The target was a Panacea domain-containing protein from Sneathia.

Target sequence, possibly a single domain: MEYDVLKIAKWLIKYNNFKNETEGEDLITNLKLQKLLYYAQSMSLGFNNKKIFSDRFEPWQHGPVLRKVYDEYKCYGSNGIEYTGENIKLDDETEEILKTTYEYFGKHSAWGLRNLTHSEKPWINAYRLSNLPENIAKEIYIDENEMKEQFIDKYI

Starting nanobody (VHH), numbered sequentially along the chain: QVQLVESGGGLVQAGGSLRLSCAASGYGLRLYTIGWFRQAPGKEREGVAAMNLSDGKTLYADSVKGRFTISRDKGKNTVYLQMDSLKPEDTATYYCAASYFKGFDPELAQWGQGTQVTVSS

Predicted complex (target, then binder):
Amino acid sequence: MEYDVLKIAKWLIKYNNFKNETEGEDLITNLKLQKLLYYAQSMSLGFNNKKIFSDRFEPWQHGPVLRKVYDEYKCYGSNGIEYTGENIKLDDETEEILKTTYEYFGKHSAWGLRNLTHSEKPWINAYRLSNLPENIAKEIYIDENEMKEQFIDKYI
Amino acid sequence: QVQLVESGGGLVQAGGSLRLSCAASGYGLRLYTIGWFRQAPGKEREGVAAMNLSDGKTLYADSVKGRFTISRDKGKNTVYLQMDSLKPEDTATYYCAASYFKGFDPELAQWGQGTQVTVSS
């Protein structure tokens, strides 16, 4: 089942905020949120052969970004994000992916994850394309098949 | 997180057989690799066998190939290490460990408490 990506972002923020309250983990930043969403989608493509959300990642200077999510949380700047809304229901398969992504990739700093994406084909290829003169006015997205292949090659 | 409960260790004569069990429980088990490691006195812990639970692929250390078999009982979430043709050099504490995906990251792995295997000559 594909979700509104803002629902997924809120789920991750709420999960993080619980860990902040109970275990003292740092509050999630916009930069880190983007990278966790990227790896969650890649993991779902790799393990489940399906997407969690339809939104496509853009190859920004500091790694993959979902513009819709960036715009939602840009008011926090580099500060931690808080979520005080209602509980968010997801199917079991999606929760499994998000919890695993948080536990495995979330141990890295935001800059650590950013650097990890910079060493991987999906971002590298899309970033190079986005910097070509003939593409200056075009929306370039990270290739989802490359995301799937990269994740499988490295983790599955 | 996963939890691991090991059993099956003991004393056995050289040439004999022993089966270790690792009962795994927890969320997302299909995303893990479960492995067996061993540590003999005065030596570093070494990998023995591993199984990727997502695709069933297995790996073995060269020193145990053909003698040890890793398997699983999906219904009980138990991973087994069947150890045949045991040698005195197989004497060690054996650990079950679970790590995300196909690689082992010691900082992220969950470890059992270990079970002693002693092979007498």

All structures and binding effects described here were predicted by computation, and none was measured.

The first mutant combined N52F and D55N in CDR2 and scored above the starting nanobody. Binder N52 had only grazed target I156, whereas the phenylalanine rested against both I156 and F47. Position 55 stayed at the fringe of target I156 with either side chain. The new hydrophobic packing was the likelier source of the gain, although the mutations were not separated. Both were kept, and this mutant became the reference, the best design so far and the basis for further mutation.

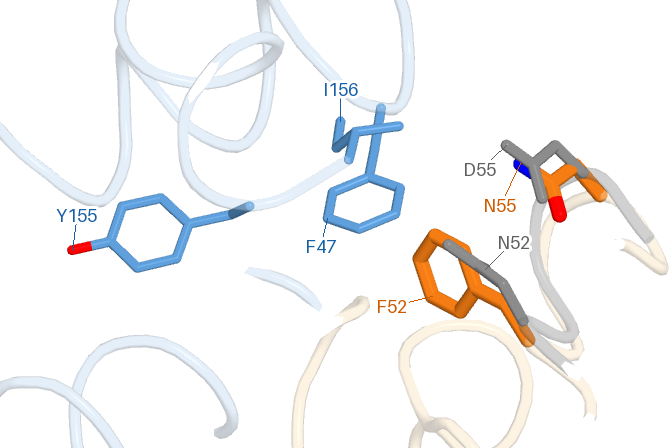
N52F and D55N beside target F47, Y155 and I156, with old side chains in gray, new ones in orange and target residues in blue. These views use one predicted model apiece and draw its polar contacts as dashes; the discussion ignores those that don't recur across predictions.

For L31T in CDR1 with F101W in CDR3, the predicted effect was strongly negative. In the reference, binder L31 lay against target F47, E96 and T100, while binder F101 sat among target M43, F47, T100, Y104, F151 and Y155. The mutant could not be placed reliably on the target. Threonine may have been too small and polar for this largely hydrophobic surface, or tryptophan too bulky.

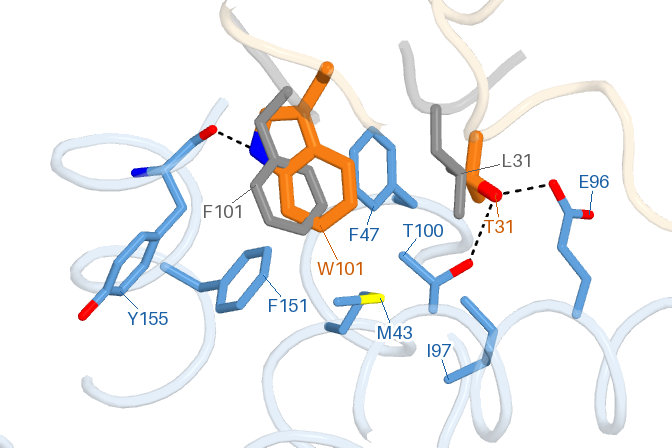
F101W and L31T with target M43, F47, E96, T100, F151 and Y155.

The mutant carrying S54T in CDR2 and L108F in CDR3 scored below the reference. Threonine kept the serine's contact with target F47 and reached I156, hydrogen bonding to its backbone. Binder G28, N55 and Y100 also gained hydrogen bonds. However, binder F52 lost its packing against target F47 and I156, and F108 merely brushed target K107 where leucine had covered Y104 and K107. The added hydrogen bonds apparently did not repay the lost packing.

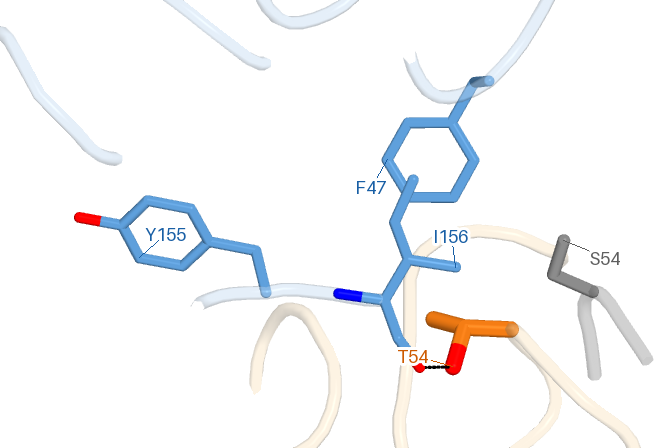
S54T near target F47, Y155 and I156.

Predicted affinity was much lower with R30Y in CDR1 and K102F in CDR3. Binder R30 had formed a hydrogen bond to target N48 and a salt bridge to E96. Binder K102 had lain along target Y155 and I156, hydrogen bonding to the backbones of D153 and Y155. No dependable complex emerged, perhaps because rigid, neutral rings could not replace these flexible, positively charged side chains.

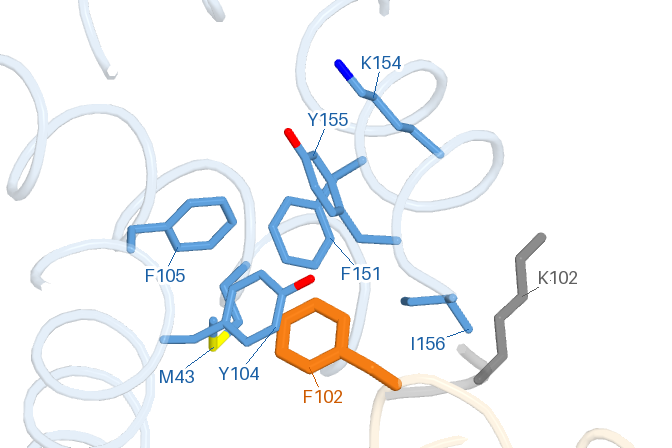
K102F with target Y104, F151, K154, Y155 and I156.

R30K alone was expected to give a weaker binder. Lysine preserved the positive charge and the hydrogen bond to target N48, but lost both the salt bridge and the packing with E96. This suggested that charge was not enough, and that the longer arginine, with its branched guanidinium group, was better able to span the two target residues.

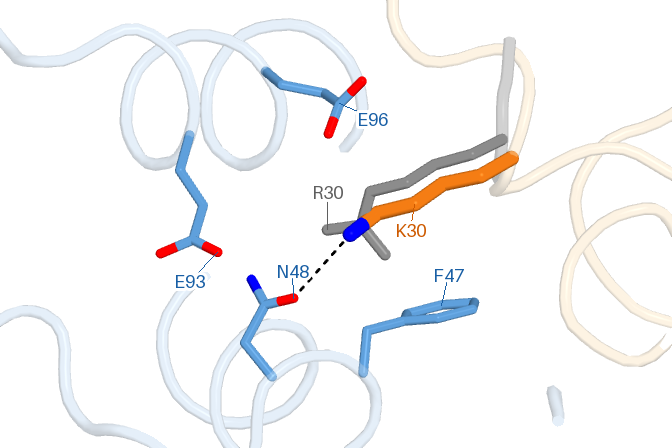
R30K beside target F47, N48, E93 and E96.

Together, the CDR1 mutations Y27L and L31R scored far below the reference. Binder Y27 had rested on target E95, E96 and K99 and hydrogen bonded to the backbones of D92 and E96. Leucine removed its ring and hydroxyl, while arginine at position 31 put a charge where leucine had met target F47. Either could have been costly, but the mutant's binding mode was too uncertain to tell.

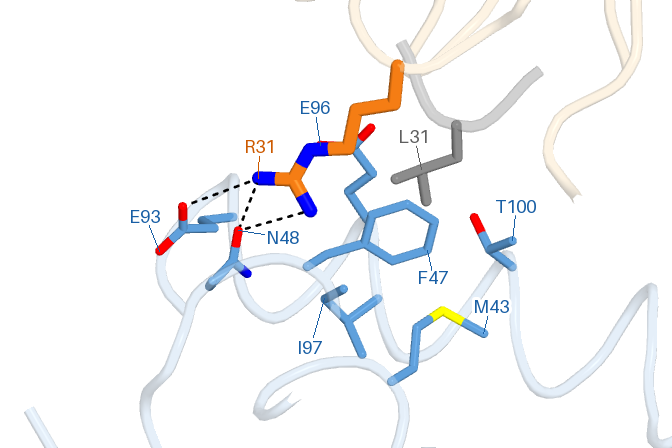
L31R among target M43, F47, E93, E96, I97 and T100.

The single CDR1 mutation G28N had a strongly negative predicted effect. The glycine had made only glancing contact with target E96, and the mutant had no well-defined placement, so contacts did not explain the result. The loop may have needed the small size of glycine or its unusual backbone freedom.

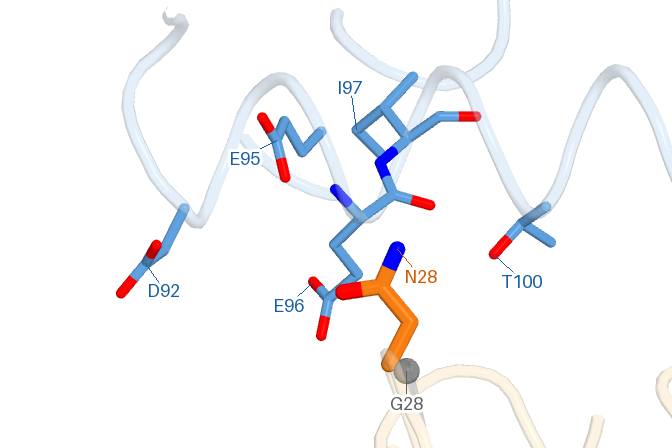
G28N laid onto the reference pose, near target D92, E95, E96, I97 and T100.

With Y100R in CDR3, predicted affinity was lower. The binder's tyrosine had leaned on target T100 and Y104. Arginine retained Y104 and formed a salt bridge with target E103, but gave up T100, and binder L31 lost contact with target E96. A broad aromatic face seemed to suit this helical surface better than an additional charge pair.

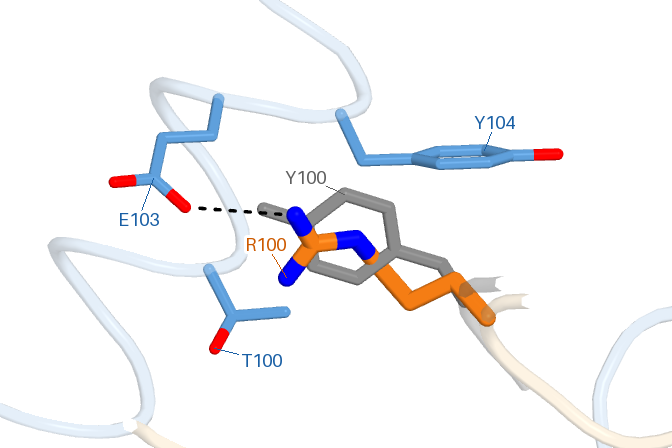
Binder Y100R against target T100, E103 and Y104.

The L31P and F101L mutant was expected to be a much weaker binder, and its position on the target was unresolved. Both original side chains had pressed against target F47 and T100. Proline may have distorted CDR1, and leucine may have filled the space among target Y104, F151 and Y155 less well than a phenyl ring.

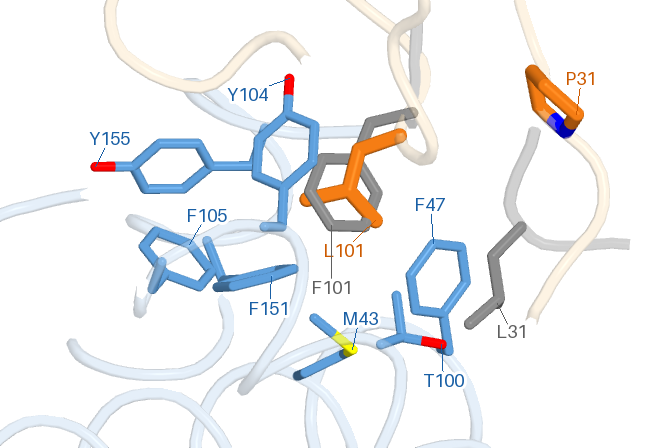
F101L and L31P with target M43, F47, T100, Y104, F151 and Y155.

Pairing F101Y with K102A gave a mutant that scored far below the reference. No trustworthy model of its interface was obtained. Tyrosine added a hydroxyl in the mostly nonpolar surroundings of binder F101, where it may have lacked a partner. Alanine could in principle keep the backbone hydrogen bond to target Y155, but lacked the length of lysine for lying along Y155 and I156.

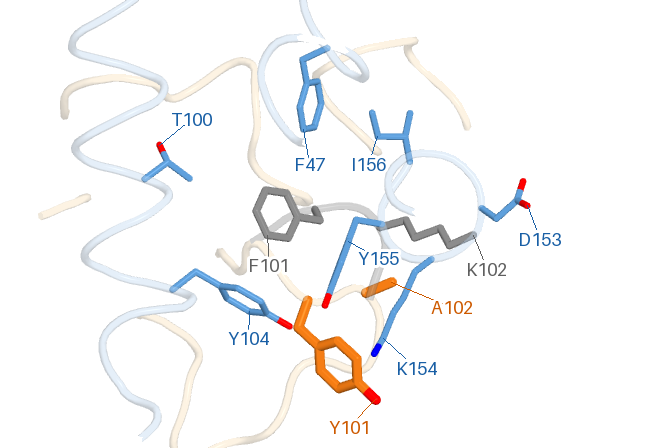
F101Y and K102A superimposed on the reference pose, with target F47, T100, Y104 and D153 to I156.

When F101Y was combined with K102Y, the predicted effect was also strongly negative, and the bound arrangement remained uncertain. A large side chain in place of the lysine beside target Y155 and I156 thus did not rescue the pair. The shared F101Y was a plausible cause, but both mutants had also lost binder K102.

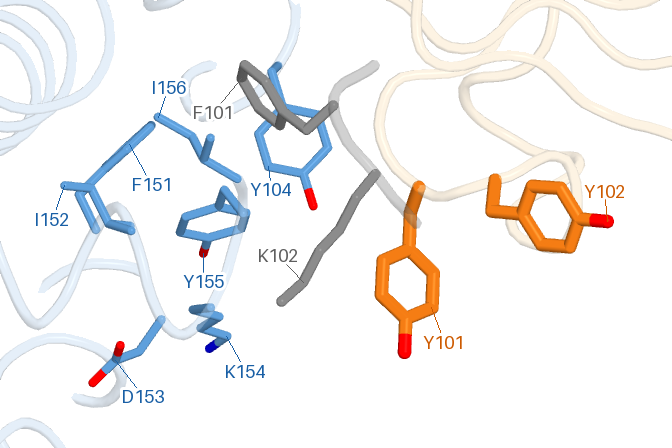
F101Y and K102Y overlaid on the reference pose, with target Y104 and F151 to I156.

Predicted affinity was higher with S54F in CDR2. Serine had contacted target F47, and the larger ring extended to I156 as well, joining binder F52 on the same hydrophobic patch. Elsewhere, binder K102 gained packing against target K154, while binder F101 lost it with target F151. Fuller coverage of F47 and I156 probably accounted for the gain, and this mutant became the reference.

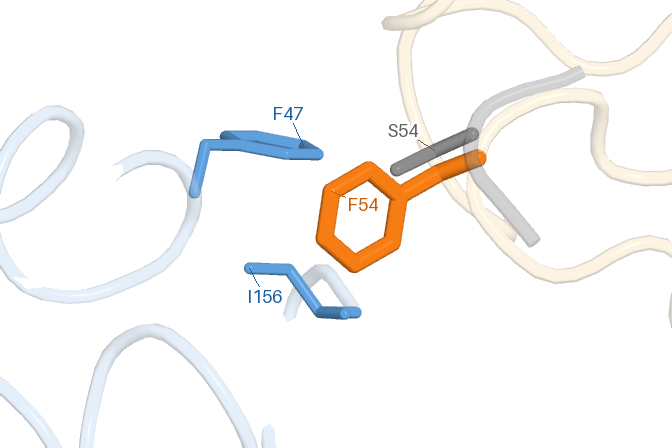
S54F beside target F47 and I156.

R30K together with the reversion F52N scored below the new reference. Lysine again kept target N48 but lost the salt bridge to E96. Asparagine exchanged the ring's packing against target F47 and I156 for a hydrogen bond to the I156 backbone. Binder G28 gained a backbone hydrogen bond to target E96 and binder F101 regained target F151, but these additions apparently fell short of the losses.

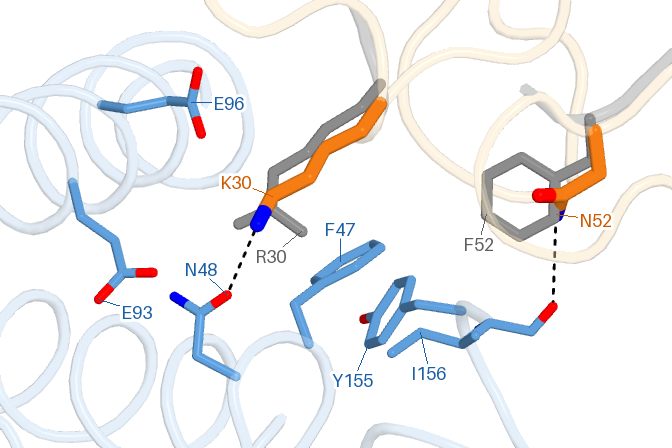
R30K and F52N with target F47, N48, E93, E96, Y155 and I156.

The CDR3 mutations D105K and L108D were expected to produce a much weaker binder. Binder D105 had only skimmed target Y104, while L108 had lain against Y104 and K107. The mutant could not be modelled on the target with confidence. Aspartate may have been a poor neighbour for the Y104 ring despite the nearby lysine, or the rearranged charges may have disturbed the loop.

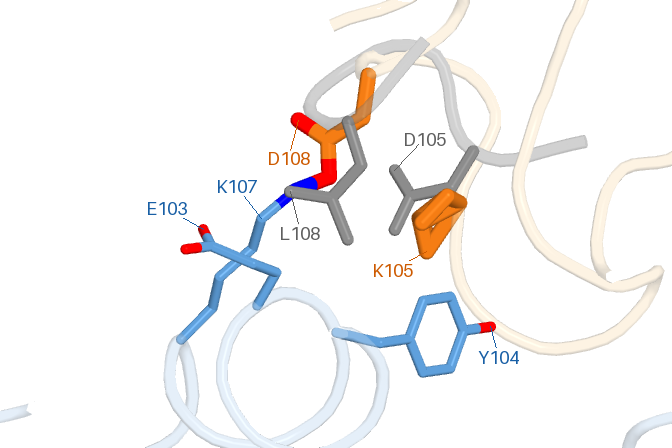
L108D and D105K near target E103, Y104 and K107.

On its own, F101V scored far below the reference. The phenylalanine had been surrounded by target M43, F47, T100, Y104 and Y155, and without it no convincing complex was found. Valine is hydrophobic too, so this isolated mutation suggested that the site required the reach and flat shape of the ring as well as its nonpolar character.

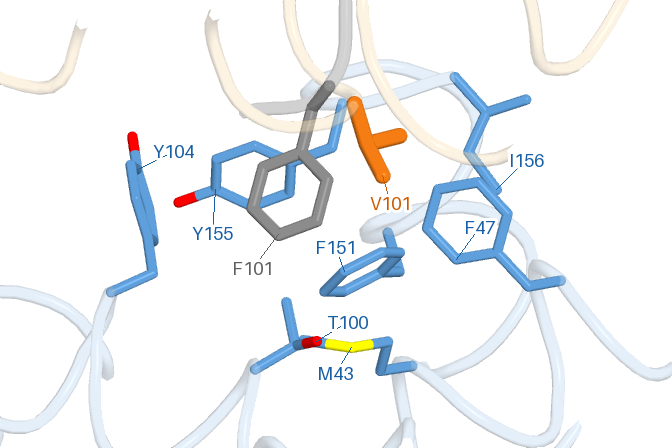
F101V laid onto the reference pose, among target M43, F47, T100, Y104, F151 and Y155.

For R30K with Y100D, predicted affinity was much lower, and the mutant's contacts could not be established. R30K had previously cost the salt bridge to target E96. Aspartate additionally removed the ring that had covered target T100 and Y104 and brought a negative charge near target E103, so lost packing and repulsion may have compounded the damage.

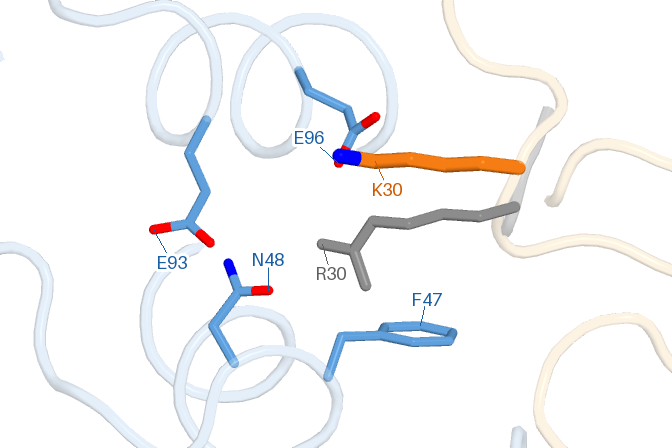
R30K superimposed on the reference pose, beside target F47, N48, E93 and E96.

The predicted effect of L31F with L108V was positive. Binder F31 kept the leucine's contacts with target F47, E96 and T100 and extended to M43 and I97. The shorter V108 left target Y104 and scarcely reached K107. Binder Y27 and Y100 each gained a hydrogen bond to target E103, and binder F101 gained packing against target F105. The wider reach of F31 was a plausible explanation, although neither mutation was tested alone. Both were carried into the reference.

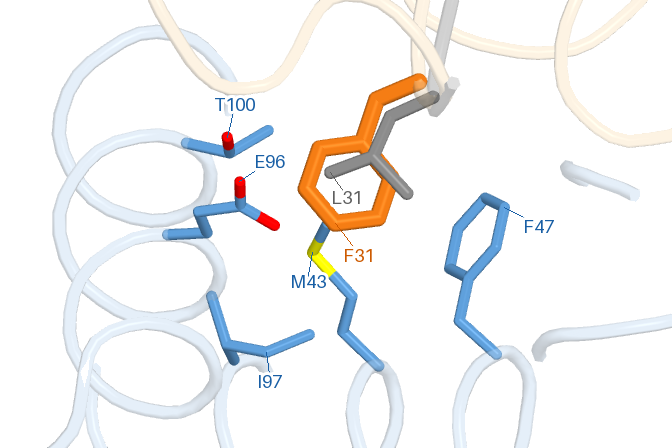
L31F among target M43, F47, E96, I97 and T100.

The CDR2 mutant F52M scored below that reference. Phenylalanine had rested on target F47 and I156, whereas methionine made no persistent contact with the target. A flexible hydrophobic chain appeared less able than a rigid ring to stay on this patch, and F52 was retained.

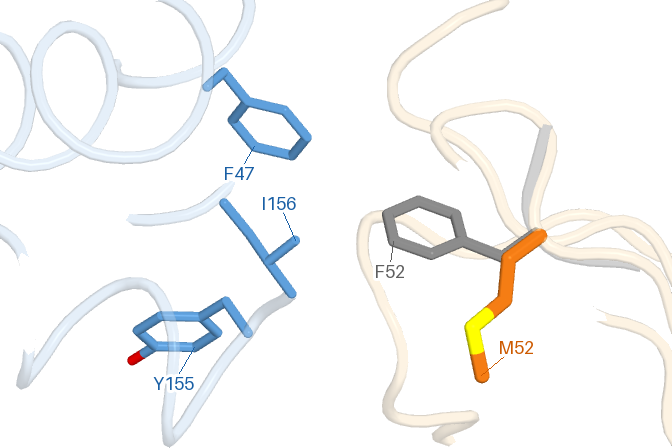
F52M near target F47, Y155 and I156.

The best design overall carried L31F, N52F, S54F, D55N and L108V. It scored far above the starting nanobody, and its interface was predicted with confidence.

Final sequence: QVQLVESGGGLVQAGGSLRLSCAASGYGLRFYTIGWFRQAPGKEREGVAAMFLFNGKTLYADSVKGRFTISRDKGKNTVYLQMDSLKPEDTATYYCAASYFKGFDPEVAQWGQGTQVTVSS

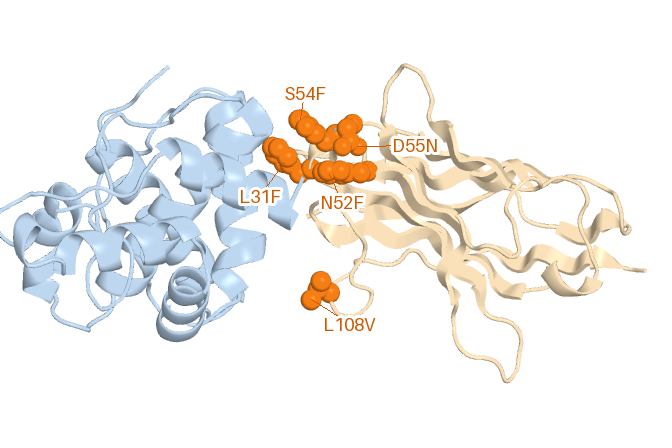
The whole final complex, with the target in pale blue, the binder in pale orange and side chains that differ from the start as orange spheres.

Taken together, the predictions favored aromatic coverage of the hydrophobic surface around target F47. Binder F101 was central, sitting among target M43, F47, T100, Y104, F105, F151 and Y155, and every mutant that replaced it scored far lower, although only valine was tested alone. Phenylalanine also suited binder position 31, where it reached target M43 and I97, and positions 52 and 54, where it covered target F47 and I156.

Around this core, the favored binder kept an arginine at position 30 to link target N48 and E96, and tyrosines at positions 27 and 100 to combine packing with hydrogen bonds to target E103. It also kept a glycine at position 28 and a lysine at position 102 running along target D153 to I156, although binder Y27 and K102 were changed only alongside other residues. Positions 55 and 108 ended at the margin of the interface. The predictions argued against shortening R30, enlarging G28 to asparagine, replacing interface rings with smaller or more flexible side chains, and trading hydrophobic packing for an extra hydrogen bond or salt bridge.